Side-chain substitutions in a minibinder against a four-helix bundle copper-binding protein

The target was a four-helix bundle copper-binding protein.

Target sequence: MTYTAQMIETYPAEIELDHQELARVIDALSNCAQTCTACADACLSEPADELPRLARCIRDNLDCADICTTTASVLSRHTGYDAALTHAQVRAALQATKTCGDSCEEHASTHEHCRICAQACRETQQALESLLPKLEPKGQGPRQPSQAAPQQGG

Starting binder sequence: GMSEELQEIYDLLMSDSPKRIEDISAFFNRFAKDHGMLSGKIDEILELLKTASKKDREQFFKFFVRHYVRFLRTGDKNFFALLYNDFANYLQ

Here is the predicted structure of the unmutated complex.
Amino acid sequence: MTYTAQMIETYPAEIELDHQELARVIDALSNCAQTCTACADACLSEPADELPRLARCIRDNLDCADICTTTASVLSRHTGYDAALTHAQVRAALQATKTCGDSCEEHASTHEHCRICAQACRETQQALESLLPKLEPKGQGPRQPSQAAPQQGG
Amino acid sequence: GMSEELQEIYDLLMSDSPKRIEDISAFFNRFAKDHGMLSGKIDEILELLKTASKKDREQFFKFFVRHYVRFLRTGDKNFFALLYNDFANYLQ
């Protein structure tokens, strides 16, 4: 059992999401962030004449690392749970892992670190796709807009 | 886009043309204008590149790529000043 899973199992309130899936997604995001960080750095260490073709991949890896790190942090918080915010953040991570996966795949046959990173991005993308529909806000979401005040009087 | 810009400056840096520095200068000034970057230190970089070996020009290009990626992520308009600092330190 990872520390992520232990923190979820010992959380002092109810977490409505499946605990095992949530732990798996958080761990996948954290691993993807580190893998993308390493891949961007590895790309920068390739011969100079390869860098024009790798530059997009470098940028996409760094963006994905940042977004995955932030998403893991958001998914680890349950106090004052904001379903709309959490859903939006997970959608951003889904896009980032798709984009980075596509970029790394373009180089997978020529650069092993890109192949490895593409695999990590695809696994994380799939985990996020599985989680995303379970994060849908009910009705208008957890916060009511100010104009949605309840109708109490007849 | 980014790949085409990077290929252009790489080819200019590695060129044996007697117009190499003139062409790099034109590229840097266009690049700064297109991206809204401050143009300080361009002349200083060009001076260093006049006598740079092909090995040193390749290292310069690696710095260029690193700072361009950083610019795209942060919008830090001090691209050329940061690039100059790295290249000048490398040449010491």
């Amino acid at each position: 059992m990872t520390y992520t899973a232990q923190m979820i199992e010992t959380y002092p309130a109810e977490i409505e999401l499946d605990h095992q899936e949530l732990a798996r997604v958080i761990d996948a995001l954290s691993n993807c962030a580190q893998t993308c960080t390493a891949c961007a750095d590895a790309c920068l260490s390739e011969p100079a004449d390869e860098l024009p073709r790798l530059a997009r991949c470098i940028r996409d890896n760094l963006d994905c690392a940042d977004i995955c790190t932030t998403t893991a942090s958001v998914l680890s918080r349950h106090t004052g749970y904001d379903a709309a915010l959490t859903h939006a953040q997970v959608r951003a991570a889904l896009q980032a892992t798709k984009t980075c996966g596509d970029s790394c795949e373009e180089h997978a046959s020529t650069h092993e670190h890109c192949r490895i990173c593409a695999q990590a991005c695809r696994e994380t993308q799939q985990a996020l796709e599985s989680l995303l529909p379970k994060l849908e806000p009910k009705g208008q979401g957890p916060r009511q807009p100010s104009q949605a005040a309840p109708q109490q009087g007849g | 886009g980014m790949s085409e810009e990077l290929q252009e400056i790489y080819d200019l840096l590695m060129s044996d043309s007697p117009k190499r520095i003139e062409d790099i200068s034109a590229f840097f000034n266009r690049f700064a204008k297109d991206h809204g970057m401050l143009s300080g230190k361009i002349d200083e970089i060009l001076e260093l590149l006049k006598t740079a070996s092909k090995k040193d020009r390749e290292q310069f290009f690696k710095f260029f790529v690193r700072h361009y990626v950083r610019f795209l992520r942060t919008g830090d308009k001090n691209f050329f000043a940061l690039l100059y600092n790295d290249f000048a330190n490398y040449l010491q």

All structures were computed models of the complex, and all binding outcomes were predictions drawn from them, not measurements.

The first variant, F61W, replaced a phenylalanine in the binder's fourth helix that rested against target Ala48 and Pro52. It was predicted to rank far below the starting design, which remained the baseline. No reliable binding pose emerged, possibly because the indole was too bulky for the space.

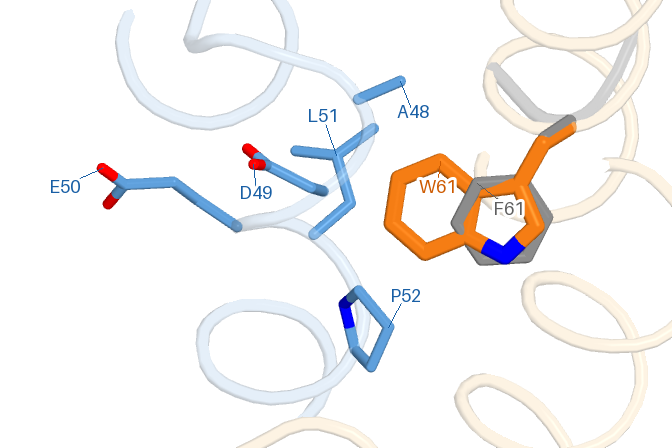
F61W laid onto the earlier design's pose, with the old side chain in gray, the new one in orange and target residues Ala48 to Pro52 in blue. In every panel, a dashed line is a polar contact in that particular model; the discussion ignores those that don't recur across predictions.

L6I altered a leucine in the binder's first helix that touched target Pro52. Predicted affinity turned out lower, and the complex could not be modeled with confidence. Isoleucine matches leucine in size but branches closer to the backbone, so shape may have mattered here.

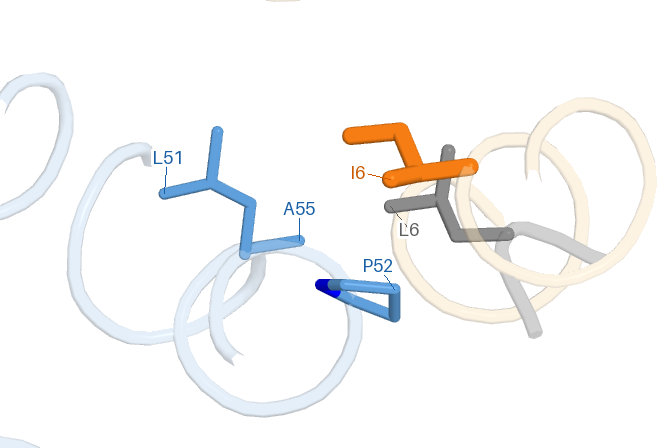
L6I beside target Leu51, Pro52 and Ala55.

R73F replaced a fourth-helix arginine that lay against target Leu62 and formed salt bridges with target Asp63 and Asp66. The model suggested that this left affinity lower than before. The pose was uncertain, but a phenyl ring cannot pair with carboxylates, which probably explained the loss.

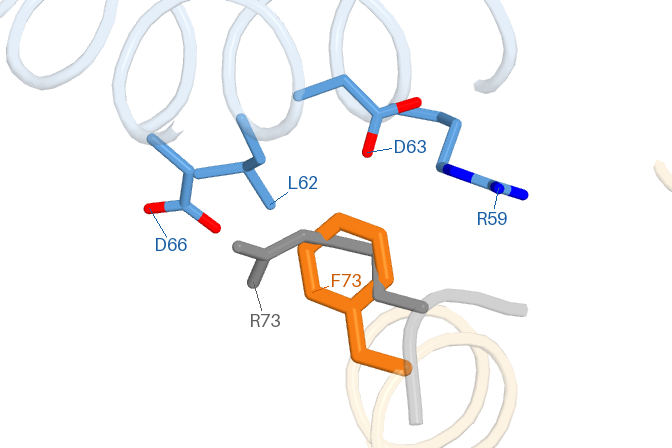
R73F with target Arg59, Leu62, Asp63 and Asp66.

L6V returned to the binder leucine that touched target Pro52. Predicted binding went down sharply, with no dependable pose. Valine is shorter than leucine and less favorable in a helix, and either property could have contributed.

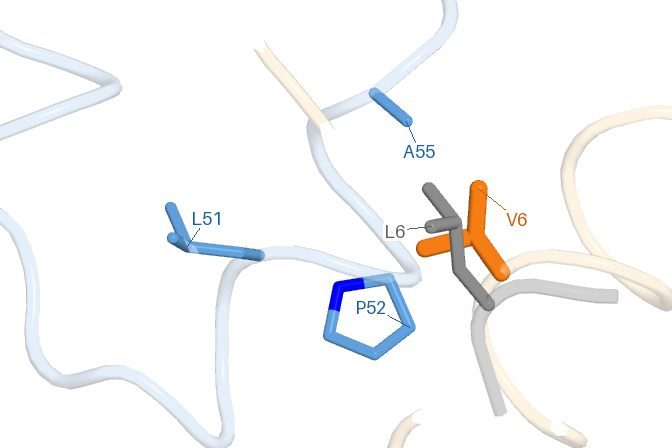
L6V near target Leu51, Pro52 and Ala55.

V65L lengthened a fourth-helix valine in contact with target Leu51. The variant was expected to bind much more loosely than the baseline. Its placement was unresolved, although one plausible reading was that the site had little room for another carbon.

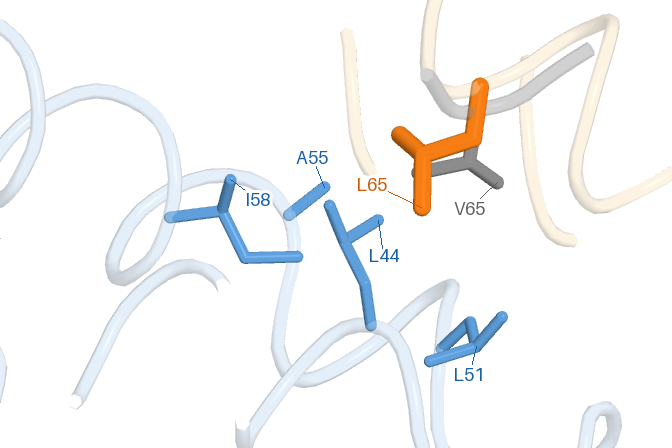
V65L among target Leu44, Leu51, Ala55 and Ile58.

Q7V replaced a first-helix glutamine that also leaned on target Pro52. Computed binding worsened greatly, and no trustworthy contacts could be assigned. The short, branched valine may have lacked the reach of glutamine.

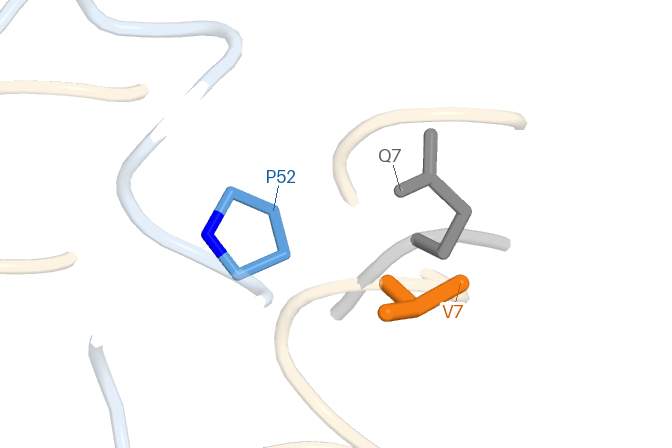
Q7V next to target Pro52.

K62F exchanged a fourth-helix lysine that donated a hydrogen bond to the backbone of target Glu46 and lay along target Ala48 and Leu51. With this substitution, the binder ranked below the baseline in the predictions. The model settled on no clear pose, perhaps because the phenylalanine side chain could not supply that hydrogen bond.

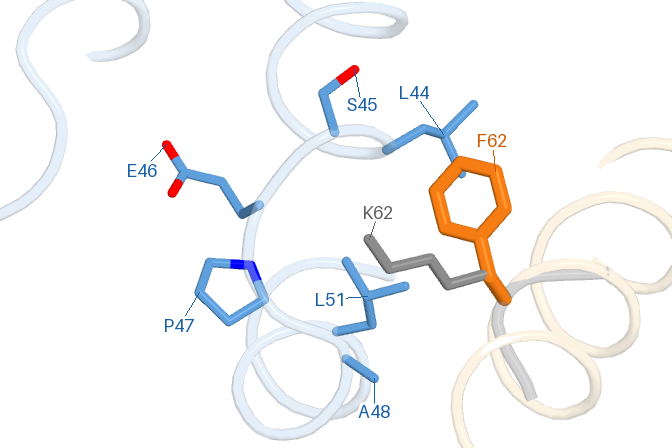
K62F laid onto the earlier design's pose, with target Leu44 to Ala48 and Leu51.

E58L placed leucine at a fourth-helix position where glutamate touched target Ala48. Modeled affinity turned out far lower. Without a reliable complex, there were no contacts to explain so large a loss.

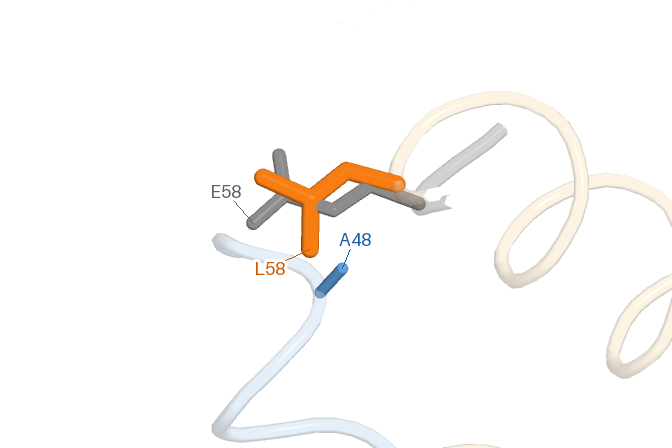
E58L beside target Ala48.

L6N substituted a polar amide for the binder leucine against target Pro52. The model indicated much lower affinity than before and gave no convincing pose. Together with L6I and L6V, this suggested that the position needed both the nonpolar surface and the shape of leucine.

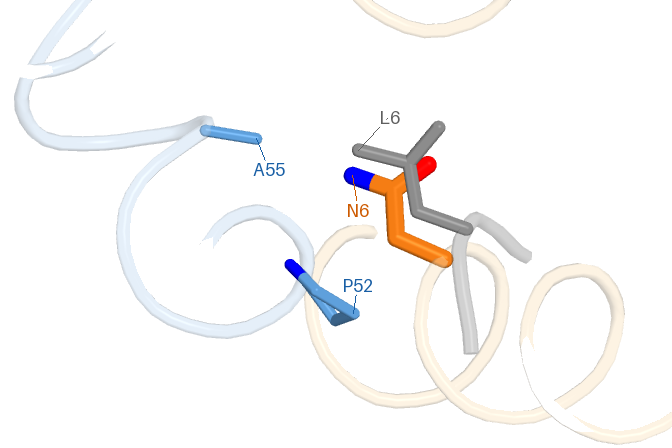
L6N with target Pro52 and Ala55.

K62M revisited the binder lysine that bonded to the target's Glu46 backbone and touched its Ala48 and Leu51. Predicted binding fell steeply, and the arrangement of the two proteins was uncertain. Methionine is long and flexible like lysine but, like phenylalanine, lacks a charged hydrogen-bond donor, which was probably the important feature.

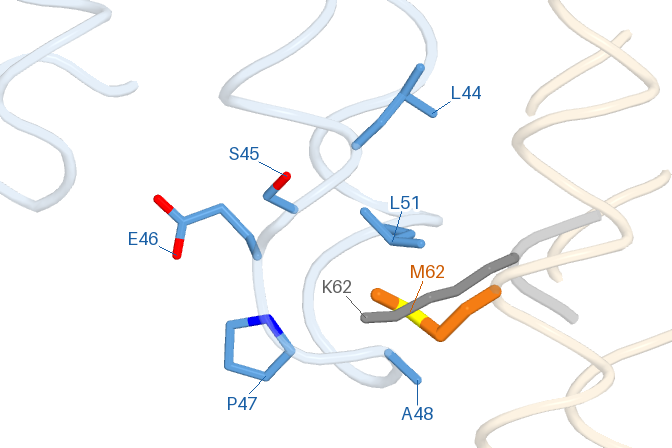
K62M near target Leu44, Glu46, Ala48 and Leu51.

E58S shortened the binder glutamate that met target Ala48. This variant was expected to bind about as tightly as the baseline, and the starting design was retained. Ser58 only grazed the alanine. The glutamate's contact therefore seemed dispensable, and the E58L penalty more likely came from introducing leucine than from losing the charge.

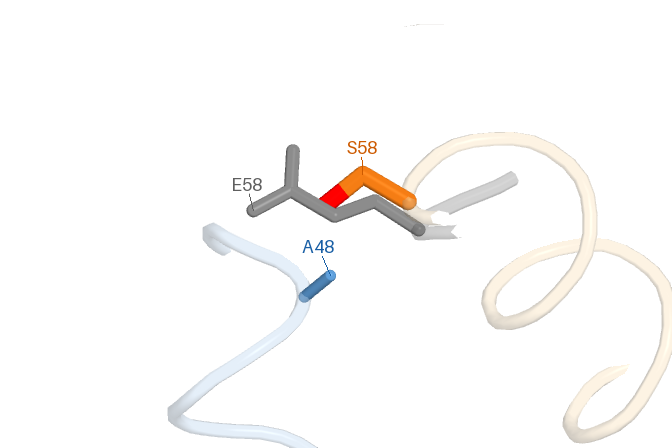
E58S next to target Ala48.

K62R put arginine in place of the binder lysine, with its hydrogen bond to target Glu46 and its contacts with target Ala48 and Leu51. Computed binding improved greatly, and the variant became the baseline. Arg62 kept those interactions and added a hydrogen bond to the backbone of target Leu44. Elsewhere, binder Phe61 gained contact with target Leu51, binder Arg66 met target Leu44, and binder Arg73 bonded to the backbone of target Leu62. A guanidinium group can donate to two carbonyls at once, and this double attachment near the end of a target helix may have seated the binder's whole fourth helix more firmly.

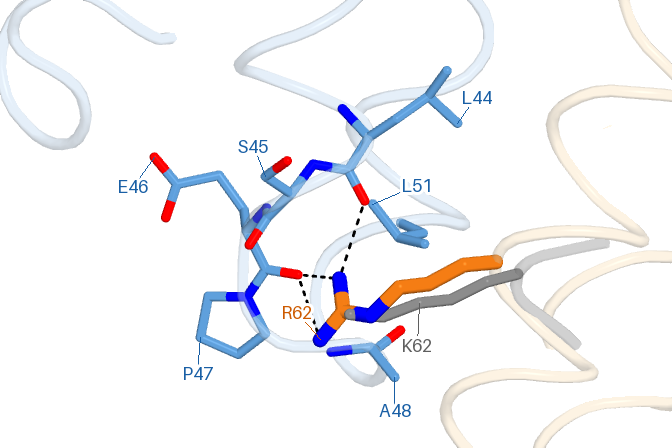
K62R with target Leu44, Glu46, Ala48 and Leu51.

On the baseline carrying K62R, F61M replaced the phenylalanine that now rested on target Leu51 and Pro52. The variant was predicted to rank above the baseline, and the substitution was carried forward. Met61 contacted target Ala48 and Pro52. Considered alongside F61W, the result suggested that a slim, flexible side chain fitted these small residues better than a rigid ring.

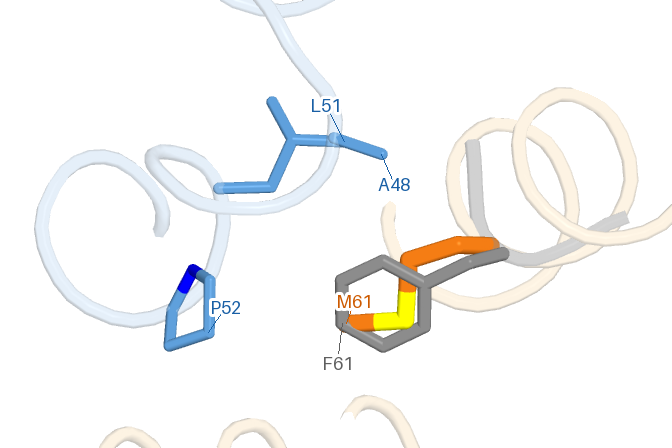
F61M beside target Ala48, Leu51 and Pro52.

With K62R and F61M in place, R73N shortened the binder arginine that touched target Arg59 and Leu62, bonded to the latter's backbone and paired with target Asp63 and Asp66. Predicted affinity came out lower, so the arginine stayed. Asn73 made only a hydrogen bond to target Arg59. As with R73F, a neutral side chain apparently could not make up for the salt bridges.

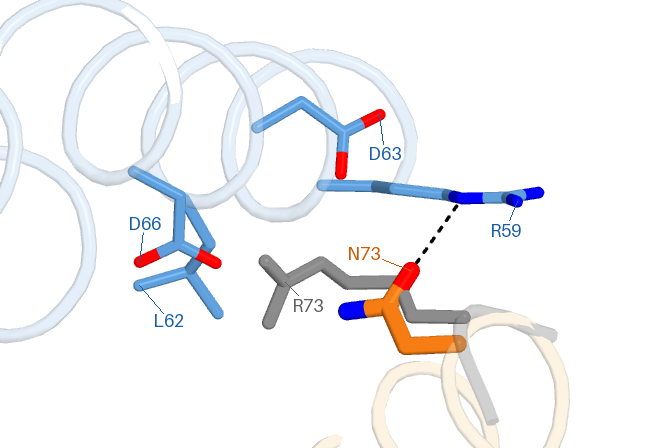
R73N among target Arg59, Leu62, Asp63 and Asp66.

V69D introduced a carboxylate where a fourth-helix valine sat against target Ile58 and Arg59. The model put affinity far below its previous level, and the baseline was unchanged. Asp69 touched target Leu62 instead, while binder Met2 lost contact with target Arg56 and binder Arg73 with target Arg59. The cost of stripping water from a charge beside nonpolar residues probably outweighed any attraction to the target's nearby arginine.

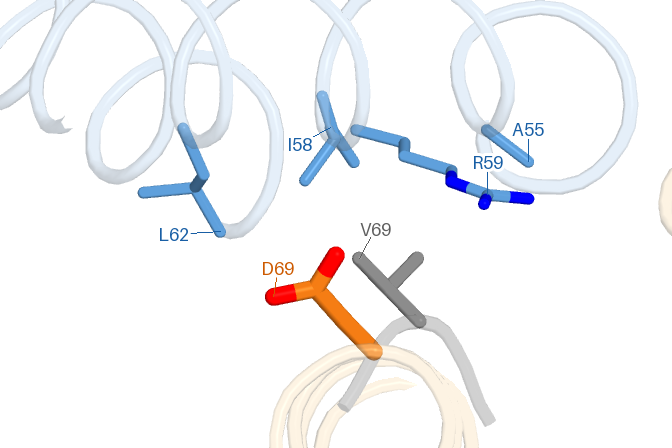
V69D with target Ala55, Ile58, Arg59 and Leu62.

S3E replaced a first-helix serine that formed a hydrogen bond to the backbone of target Pro52. Predicted binding improved, and the substitution was kept. Glu3 gave up that bond and lay against target Pro52 and Arg53. Its longer side chain may have covered more surface, and its negative charge may have suited the arginine, although no salt bridge was modeled.

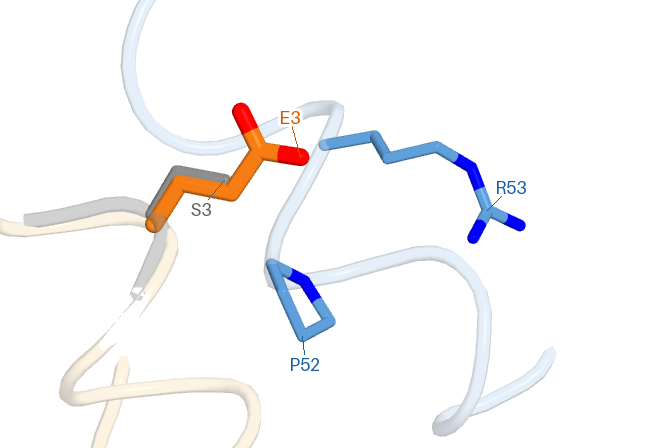
S3E beside target Pro52 and Arg53.

The best design overall combined K62R, F61M and S3E. Its interface was modeled with confidence, and it was predicted to bind far better than the starting design.

Final binder sequence: GMEEELQEIYDLLMSDSPKRIEDISAFFNRFAKDHGMLSGKIDEILELLKTASKKDREQFMRFFVRHYVRFLRTGDKNFFALLYNDFANYLQ

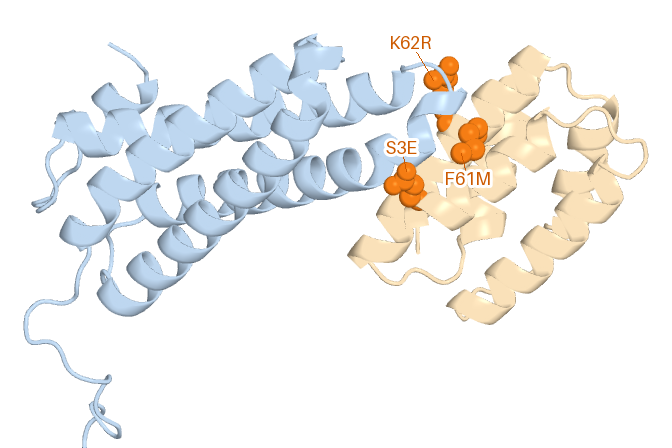
The final complex, with the target in pale blue, the binder in pale orange and the side chains changed by S3E, F61M and K62R as orange spheres.

Taken together, the predictions favored a binder that covered the target's nonpolar surface around Leu51, Pro52 and Ile58 and secured it with polar interactions on either side. Arginine was preferred at binder position 62, where it reached the backbone of target Leu44 and Glu46, and at position 73, where it paired with target Asp63 and Asp66. The nonpolar contacts were best served by a flexible methionine at binder position 61 and compact valines at 65 and 69. On the first helix, the favored residues were Leu6, Gln7 and Glu3, all gathered around target Pro52, with the glutamate extending to target Arg53. Binder position 58 accepted either glutamate or serine.

The predictions disfavored neutral replacements at binder positions 62 and 73, extra bulk at 61 and 65, a negative charge at 69, leucine at 58, a polar residue at 6, and side chains branched near the backbone at 6 and 7. Added hydrophobicity alone brought no predicted gain, and the preferred side chains were those that appeared to match the local shape and polarity of the target.